Designing a Nanobody Against a DUF669 Domain-Containing Protein

The starting design is a 115-residue nanobody directed at a DUF669 domain-containing protein from Bacillota, possibly just one domain of it.

Target: MADIQDRALGWDEEISQESEFILLDEGDYDFKVEQIEKSYFNGSEKMAPCPQAIVHVLVNNKVKLKTNLFLNTKSEWKLSEFFISIGLKQKGEPLRMNWAAAQGKTGRLTISHREWNGEKYNEVKKFLEPEAKASWTGGTF

Starting design: EVQLVESGGGLVQAGESLRLSCAASGSISNYLALGWYRQPPGKQREGVAAILGNGRIVYAESVKGRFAISKANAKNTVYLQMNSLRPEDTAVYYCKVIMGPDDYWGQGTQVTVSS

Folding the sequences together gives this model.
């Protein structure tokens, strides 16, 4: 039996495992924007009603997650973090948002865990600035 | 405003069934996770069942095989089917959703199971 490493399966082999849950270690990962759904947030005591983007991301090329971004001035900095992460906004410069252009873009984000009755599951904690290209730090001068 | 309204609670005999509903004021696809919690008399609130991110369904050990969580996106409603009820299932049941960054709770519905 496979111990802690993978093994090939036969063409006729019985399978029973289902891919229902993958828990990533907390930390930073590459992601791809797979889908953005435009929706509406009805508001709360903390935030007025506003448009809401449901952002579906593929993290580490294996884990699909979703996270919310709110089109409200109180969370404008989170919108900026997202668009900076995917290379559509430059830090310090204003952006006219283009959600269609975000489709398929890549960036980096931080994964943290939430718990339910002691069971952990993945949460998108924040979007990160693009890493500087490693050409300087990995220098082969 | 985000609102969650639970219904379907009441007084039942042990062994009977109840179905709780949680009606949301907006699309339930907006939420990152959905769940049911309960607070038994004199005890802390505890998780009962949830639909987590990625759609994974989880249950507290004490209710596995007896309770079933589901949702109907077209009705913006989350359900908890409670079968084979026991007196220890007596509690106020709460619906909770995770919107990120904030979480939202319903006001609760009382379930009382008599022997």

Numbering is sequential along each chain and follows no antibody scheme. All structures and binding outcomes here are computed, with no experimental measurements behind them.

The binder's N-terminus lies along target residues F41 to S44, while CDR1 hydrogen-bonds to the strands carrying S39, Q52, K66 and N68. Binder residues Y37, A50, L52 and V58 gather around the target's W116, and binder R56 pairs with target E119. In CDR3, M99 rests against the target's F41 and F70, while D102 and D103 form salt bridges with its K46 and R114. This is the first working design, and all substitutions are made in the binder.

1. The first candidate changes N to D at position 54, V to T at 58 and G to E at 100. Once these are introduced, the predicted interaction weakens. In CDR2, D54 settles against target F21 and T58 keeps the valine's contact with target W116, while E100 in CDR3 gains a salt bridge to target K78. However, binder V2 loses its hold on target F41 and G43, which may outweigh the new charge pair.

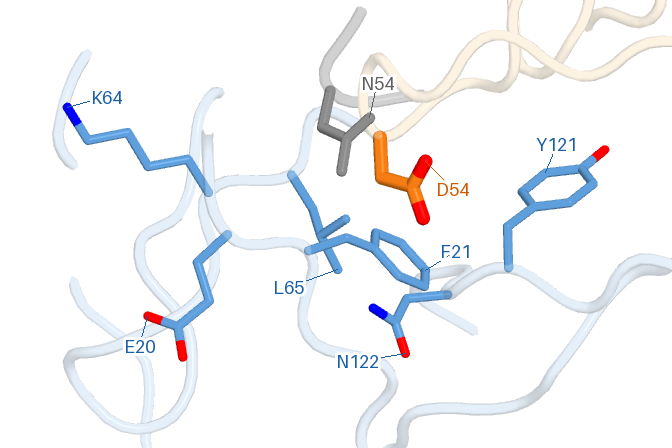
N to D at position 54 near target F21, K64 and Y121, with the old side chain gray, the new one orange and target residues blue. Dashes in these pictures mark polar contacts in a single prediction; the text follows the consensus of the predictions, so the two can differ.

2. Next come N to A at position 30 and L to I at 52. Against the working design, this variant is predicted to bind tighter. In CDR1, A30 gives up the asparagine's hydrogen bonds to target S39, Y40 and Q52, keeps the backbone bond to N68 and touches I54. I52 contacts target W116 and Y121 as leucine did. A small nonpolar group may suit position 30, since polar groups must shed water to bond. Both substitutions are carried forward.

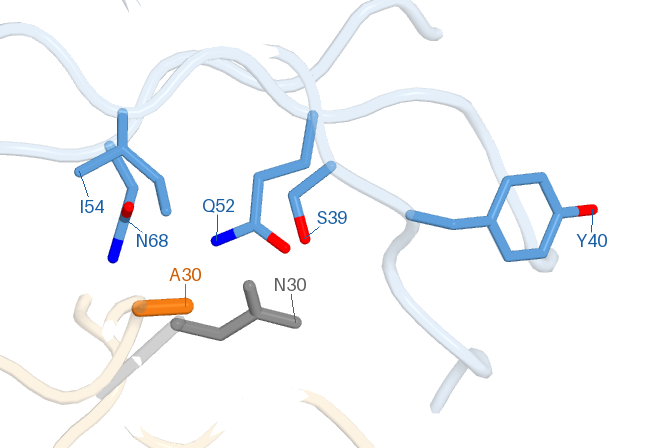
N to A at position 30, with target S39, Y40, Q52, I54 and N68.

3. Were the binder to take on G to L at position 26, N to F at 54 and G to Y at 100, the expected result would be a large loss of binding. L26 only grazes target N42, F54 spreads across target H56 and K64 to K66, and Y100 reaches target K78 and bonds through its backbone to N68. Binder A30 and M99 lose their backbone bonds to that same N68, suggesting that the added bulk displaces the loops.

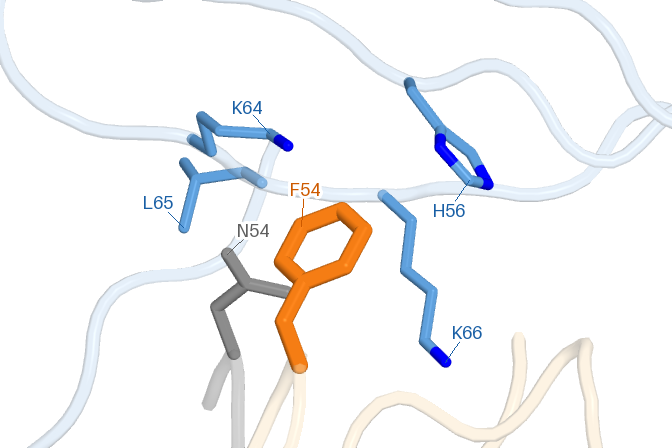
N to F at position 54, with target H56, K64, L65 and K66.

4. For R to F at position 56, I to V at 98 and P to R at 101, the computed comparison reads better. F56 keeps contact with target F21 but forfeits the E119 salt bridge, and V98 draws back from target R114. R101 trades proline's contact with target F70 for a salt bridge to E123, and binder S29 gains a hydrogen bond to target E37. These polar gains may explain the result, though no single substitution can be credited. All three join the working design.

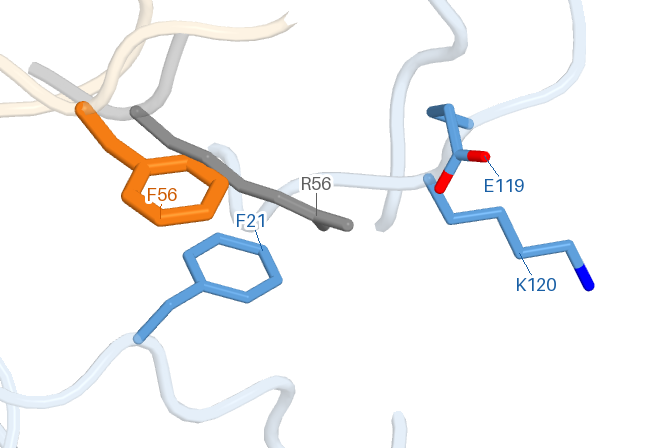
R to F at position 56, with target F21, E119 and K120.

5. Once S to D at position 27 and A to S at 50 are introduced, the predicted interaction weakens sharply. Previously S27 only brushed target S39, while A50 sat against target W116. A hydroxyl beside that ring could be unfavorable, but the candidate has no reliable modelled placement, so contacts cannot settle the cause.

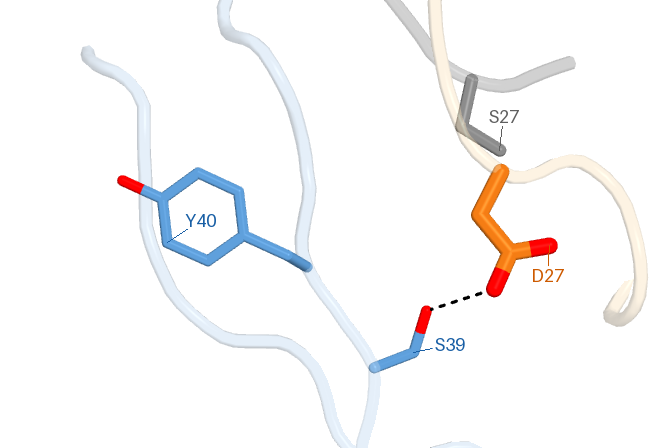
S to D at position 27, with target S39 and Y40.

6. This candidate combines A to G at position 33, V to S at 58 and D to K at 102. Relative to the working design, it is predicted to bind more weakly. G33 loses contact with target Y121, and S58 leaves target W116 to hydrogen-bond with E119. The charge reversal at 102 removes the salt bridge to target K46. The new hydrogen bond apparently cannot repay these losses.

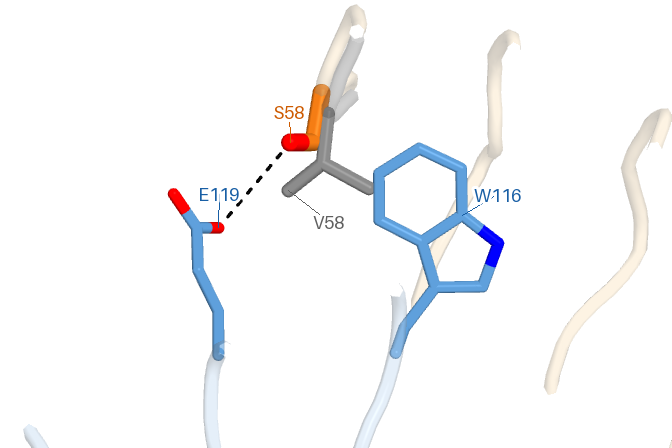
V to S at position 58, with target W116 and E119.

7. Were the binder to adopt V to R at position 98 and G to A at 100, binding would be expected to decline. A100 keeps its backbone bond to target N68 and adds contact with F70. Unlike valine, R98 hydrogen-bonds to target Y121 and the E115 backbone, but it brings positive charge beside target R114, which loses its salt bridge with binder D103. Repulsion is a plausible cause.

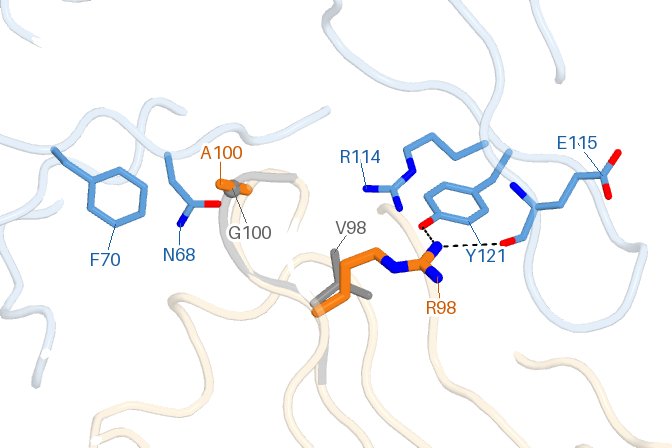
V to R at position 98 and G to A at 100, with target N68, F70, R114, E115 and Y121.

8. With A to N at position 30, M to L at 99 and R to S at 101, the prediction comes out worse. N30 recovers its hydrogen bonds to target S39 and Y40, and L99 preserves contact with target F41 and F70. S101 cannot keep the salt bridge to target E123, and binder S29 lets go of target E37. These losses undo polar gains of candidate 4 and may account for the decline.

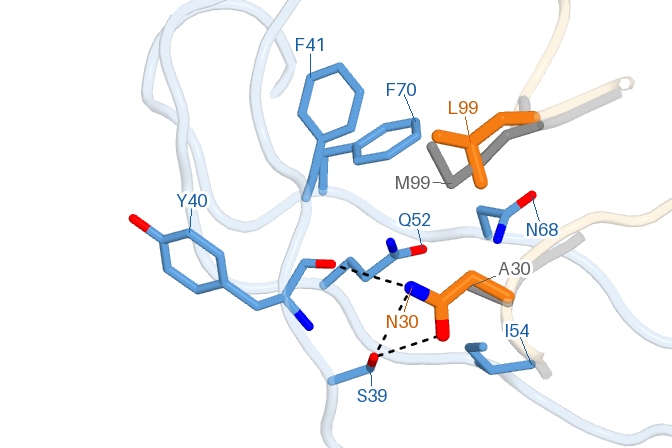
A to N at position 30 and M to L at 99, with target S39, Y40, F41, Q52, N68 and F70.

9. Once G to D at position 26 and F to R at 56 are introduced, the predicted interaction strengthens. Where glycine hardly reached target N42, D26 hydrogen-bonds to both its side chain and backbone. R56 restores the salt bridge to target E119 while still lying against F21, and binder I52 regains contact with target W116. Both substitutions add polar partners at little apparent cost, and both are kept.

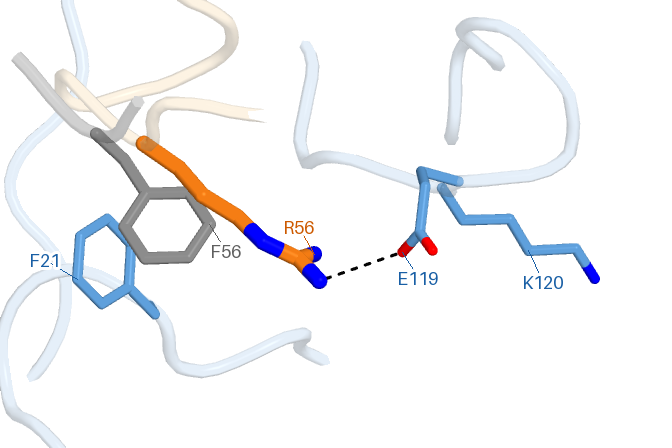
F to R at position 56, with target F21, E119 and K120.

10. Here D becomes G at position 26 and I becomes F at 52. Beside the working design, the variant is predicted to bind far more weakly. G26 surrenders the hydrogen bonds to target N42. F52 still touches target W116 and Y121, so any penalty from its larger ring is not evident in the contacts.

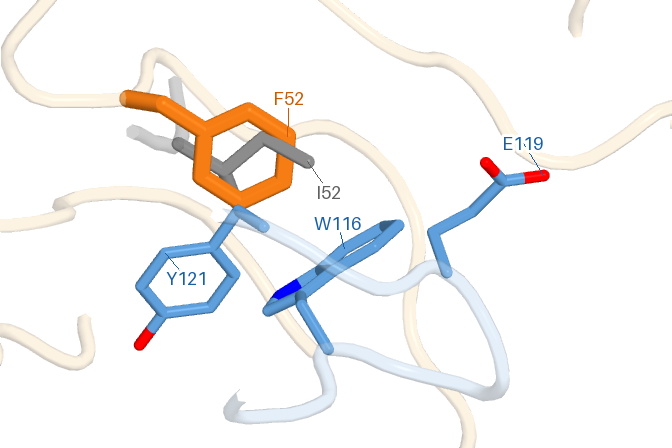
I to F at position 52, with target W116, E119 and Y121.

11. Were the binder to take on D to S at position 26, A to R at 50 and D to S at 103, a large loss of binding would be expected. S26 drops the bonds to target N42, and S103 loses the salt bridge to target R114. R50 stays against target W116 and bonds to Y121, but binder I52 and A33 lose contact with those respective rings, perhaps because arginine crowds them out.

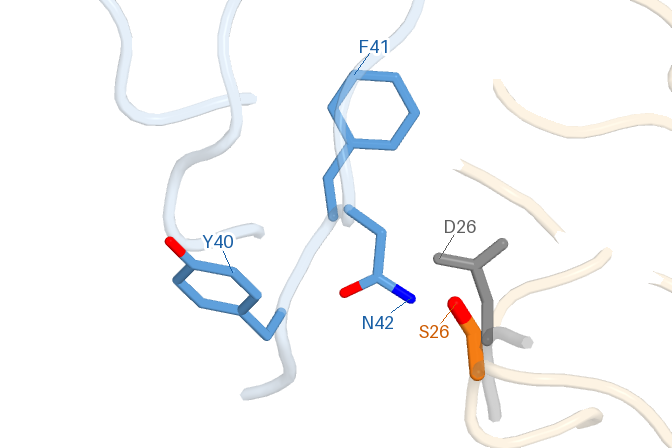
D to S at position 26, with target Y40, F41 and N42.

12. For A to I at position 30 and A to L at 33, the computed verdict is far worse. Each larger side chain touches more of the target, I30 adding Q52 and L33 adding W116. Yet binder L32 loses contact with target T67 and N68, and binder I52 with W116. The extra volume probably keeps CDR1 from seating closely.

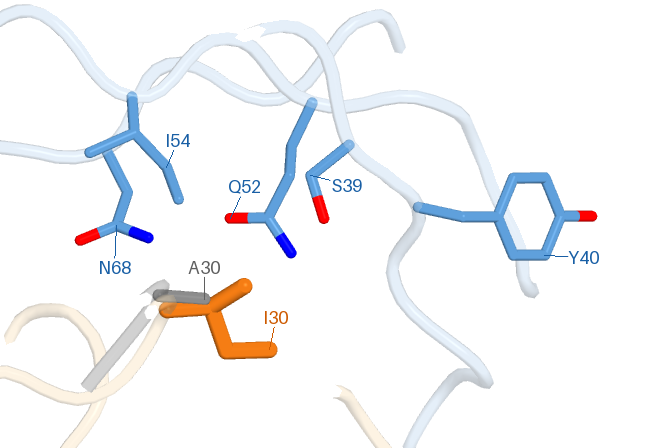
A to I at position 30, with target S39, Q52, I54 and N68.

13. Once Y to D at position 31 and A to I at 50 are introduced, the predicted interaction weakens greatly. Y31 had bonded through its backbone to target K66, and A50 had touched target W116. No dependable arrangement of the complex emerges, leaving the cause open. Still, serine, arginine and isoleucine at position 50 have each accompanied a steep predicted loss, hinting that the site needs a side chain both small and nonpolar.

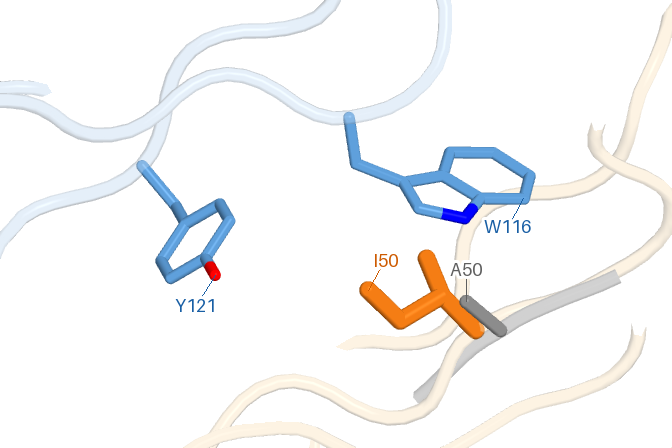
A to I at position 50, with target W116 and Y121.

14. This candidate carries A to N at position 30, I to L at 52 and R to G at 56. Compared with the working design, it is predicted to bind much more weakly. N30 again bonds to target S39 and Y40, and L52 keeps the isoleucine's partners. G56 abandons both target F21 and E119. That is the clearest loss, although reversing the substitutions of candidate 2 may also contribute.

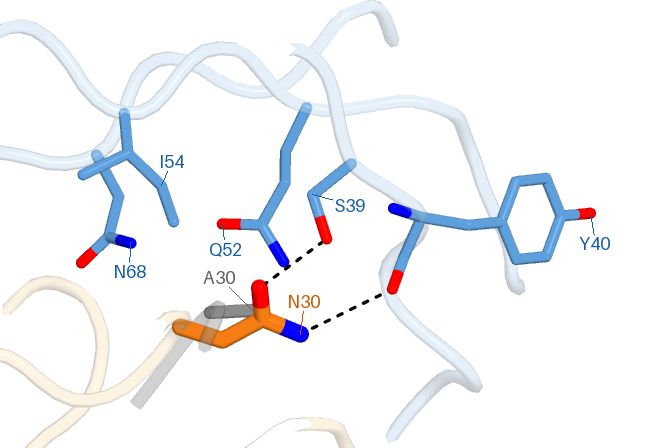
A to N at position 30, with target S39, Y40, Q52, I54 and N68.

15. Were the binder to adopt A to T at position 30 and R to I at 56, the expected result would be a loss of binding. T30 keeps the alanine's contacts and adds target Q52. I56 still touches target F21 but cannot pair with E119. The missing salt bridge may matter, though candidate 4 advanced without it, so the bulkier threonine may share responsibility.

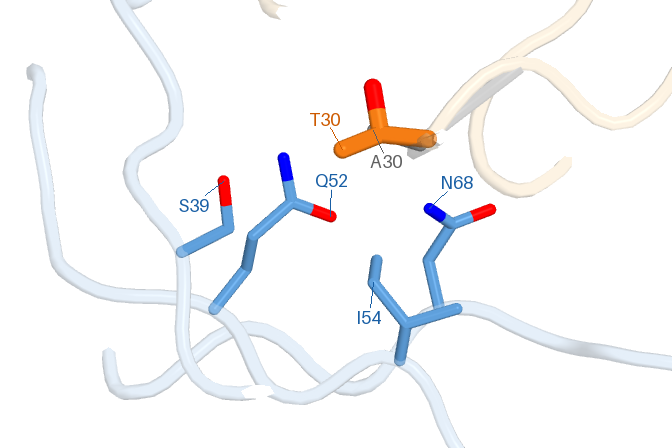
A to T at position 30, with target S39, Q52, I54 and N68.

16. With S to K at position 29, N to D at 54 and M to L at 99, predicted binding is roughly equivalent. K29 turns the hydrogen bond with target E37 into a salt bridge, while D54 and L99 preserve their predecessors' contacts. Binder K71 now lies near target K66, a like-charge approach that may offset any gain. The working design stands.

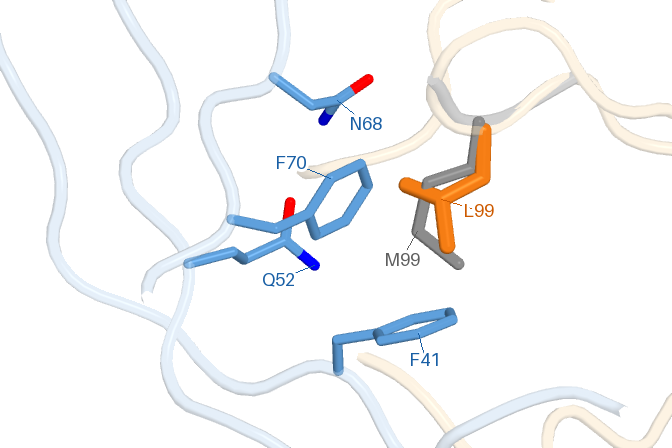
M to L at position 99, with target F41, Q52, N68 and F70.

17. Once S to Q at position 27 and I to F at 57 are introduced, the predicted interaction persists essentially unaltered. The longer Q27 hydrogen-bonds to target S39, which serine only skimmed, with no evident benefit. Neither residue at 57 makes lasting contact with the target. The substitutions are not retained.

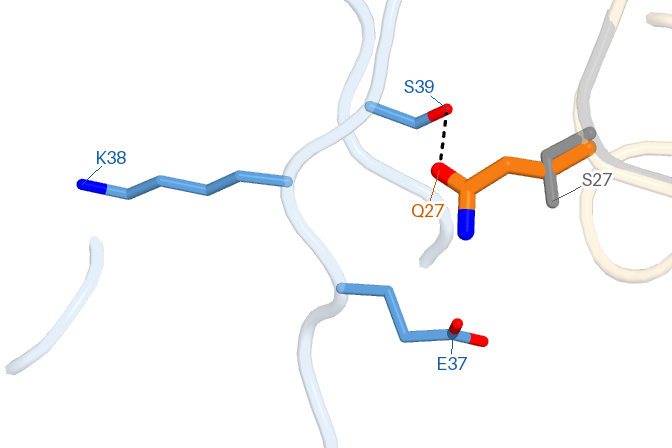
S to Q at position 27, with target E37, K38 and S39.

The best design overall is candidate 9, which has a confidently modelled interface and is predicted to bind far better than the start. It carries G to D at position 26, N to A at 30, L to I at 52, I to V at 98 and P to R at 101.

Final design: EVQLVESGGGLVQAGESLRLSCAASDSISAYLALGWYRQPPGKQREGVAAIIGNGRIVYAESVKGRFAISKANAKNTVYLQMNSLRPEDTAVYYCKVVMGRDDYWGQGTQVTVSS

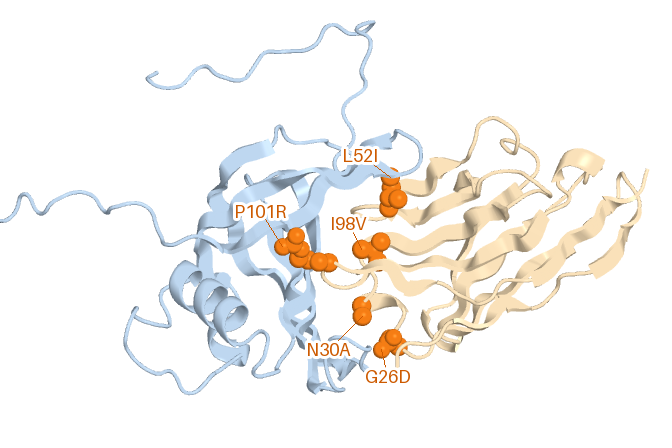
The whole final complex, with the target pale blue, the binder pale orange and side chains that differ from the start as orange spheres.

Because substitutions came in groups, preferences at single positions remain inferences. Around the target's W116 and Y121, the predictions favor a compact, largely nonpolar surface: alanine at binder positions 33 and 50, isoleucine at 52 and valine at 58, alongside Y37. They favor alanine at 30, where CDR1 bonds through its backbone to the target, and methionine or leucine at 99 against target F41 and F70.

Among polar contacts, they favor aspartate at 26 for target N42, arginine at 56 for target F21 and E119, and aspartates at 102 and 103 for target K46 and R114. Arginine at 101 belongs to the favored design, although its salt bridge to target E123 is not seen in the final model. The predictions discourage extra bulk at 30, 33, 50 and 52, replacing glycine at 100, positive charge beside target R114, and any new contact bought by dislodging existing ones.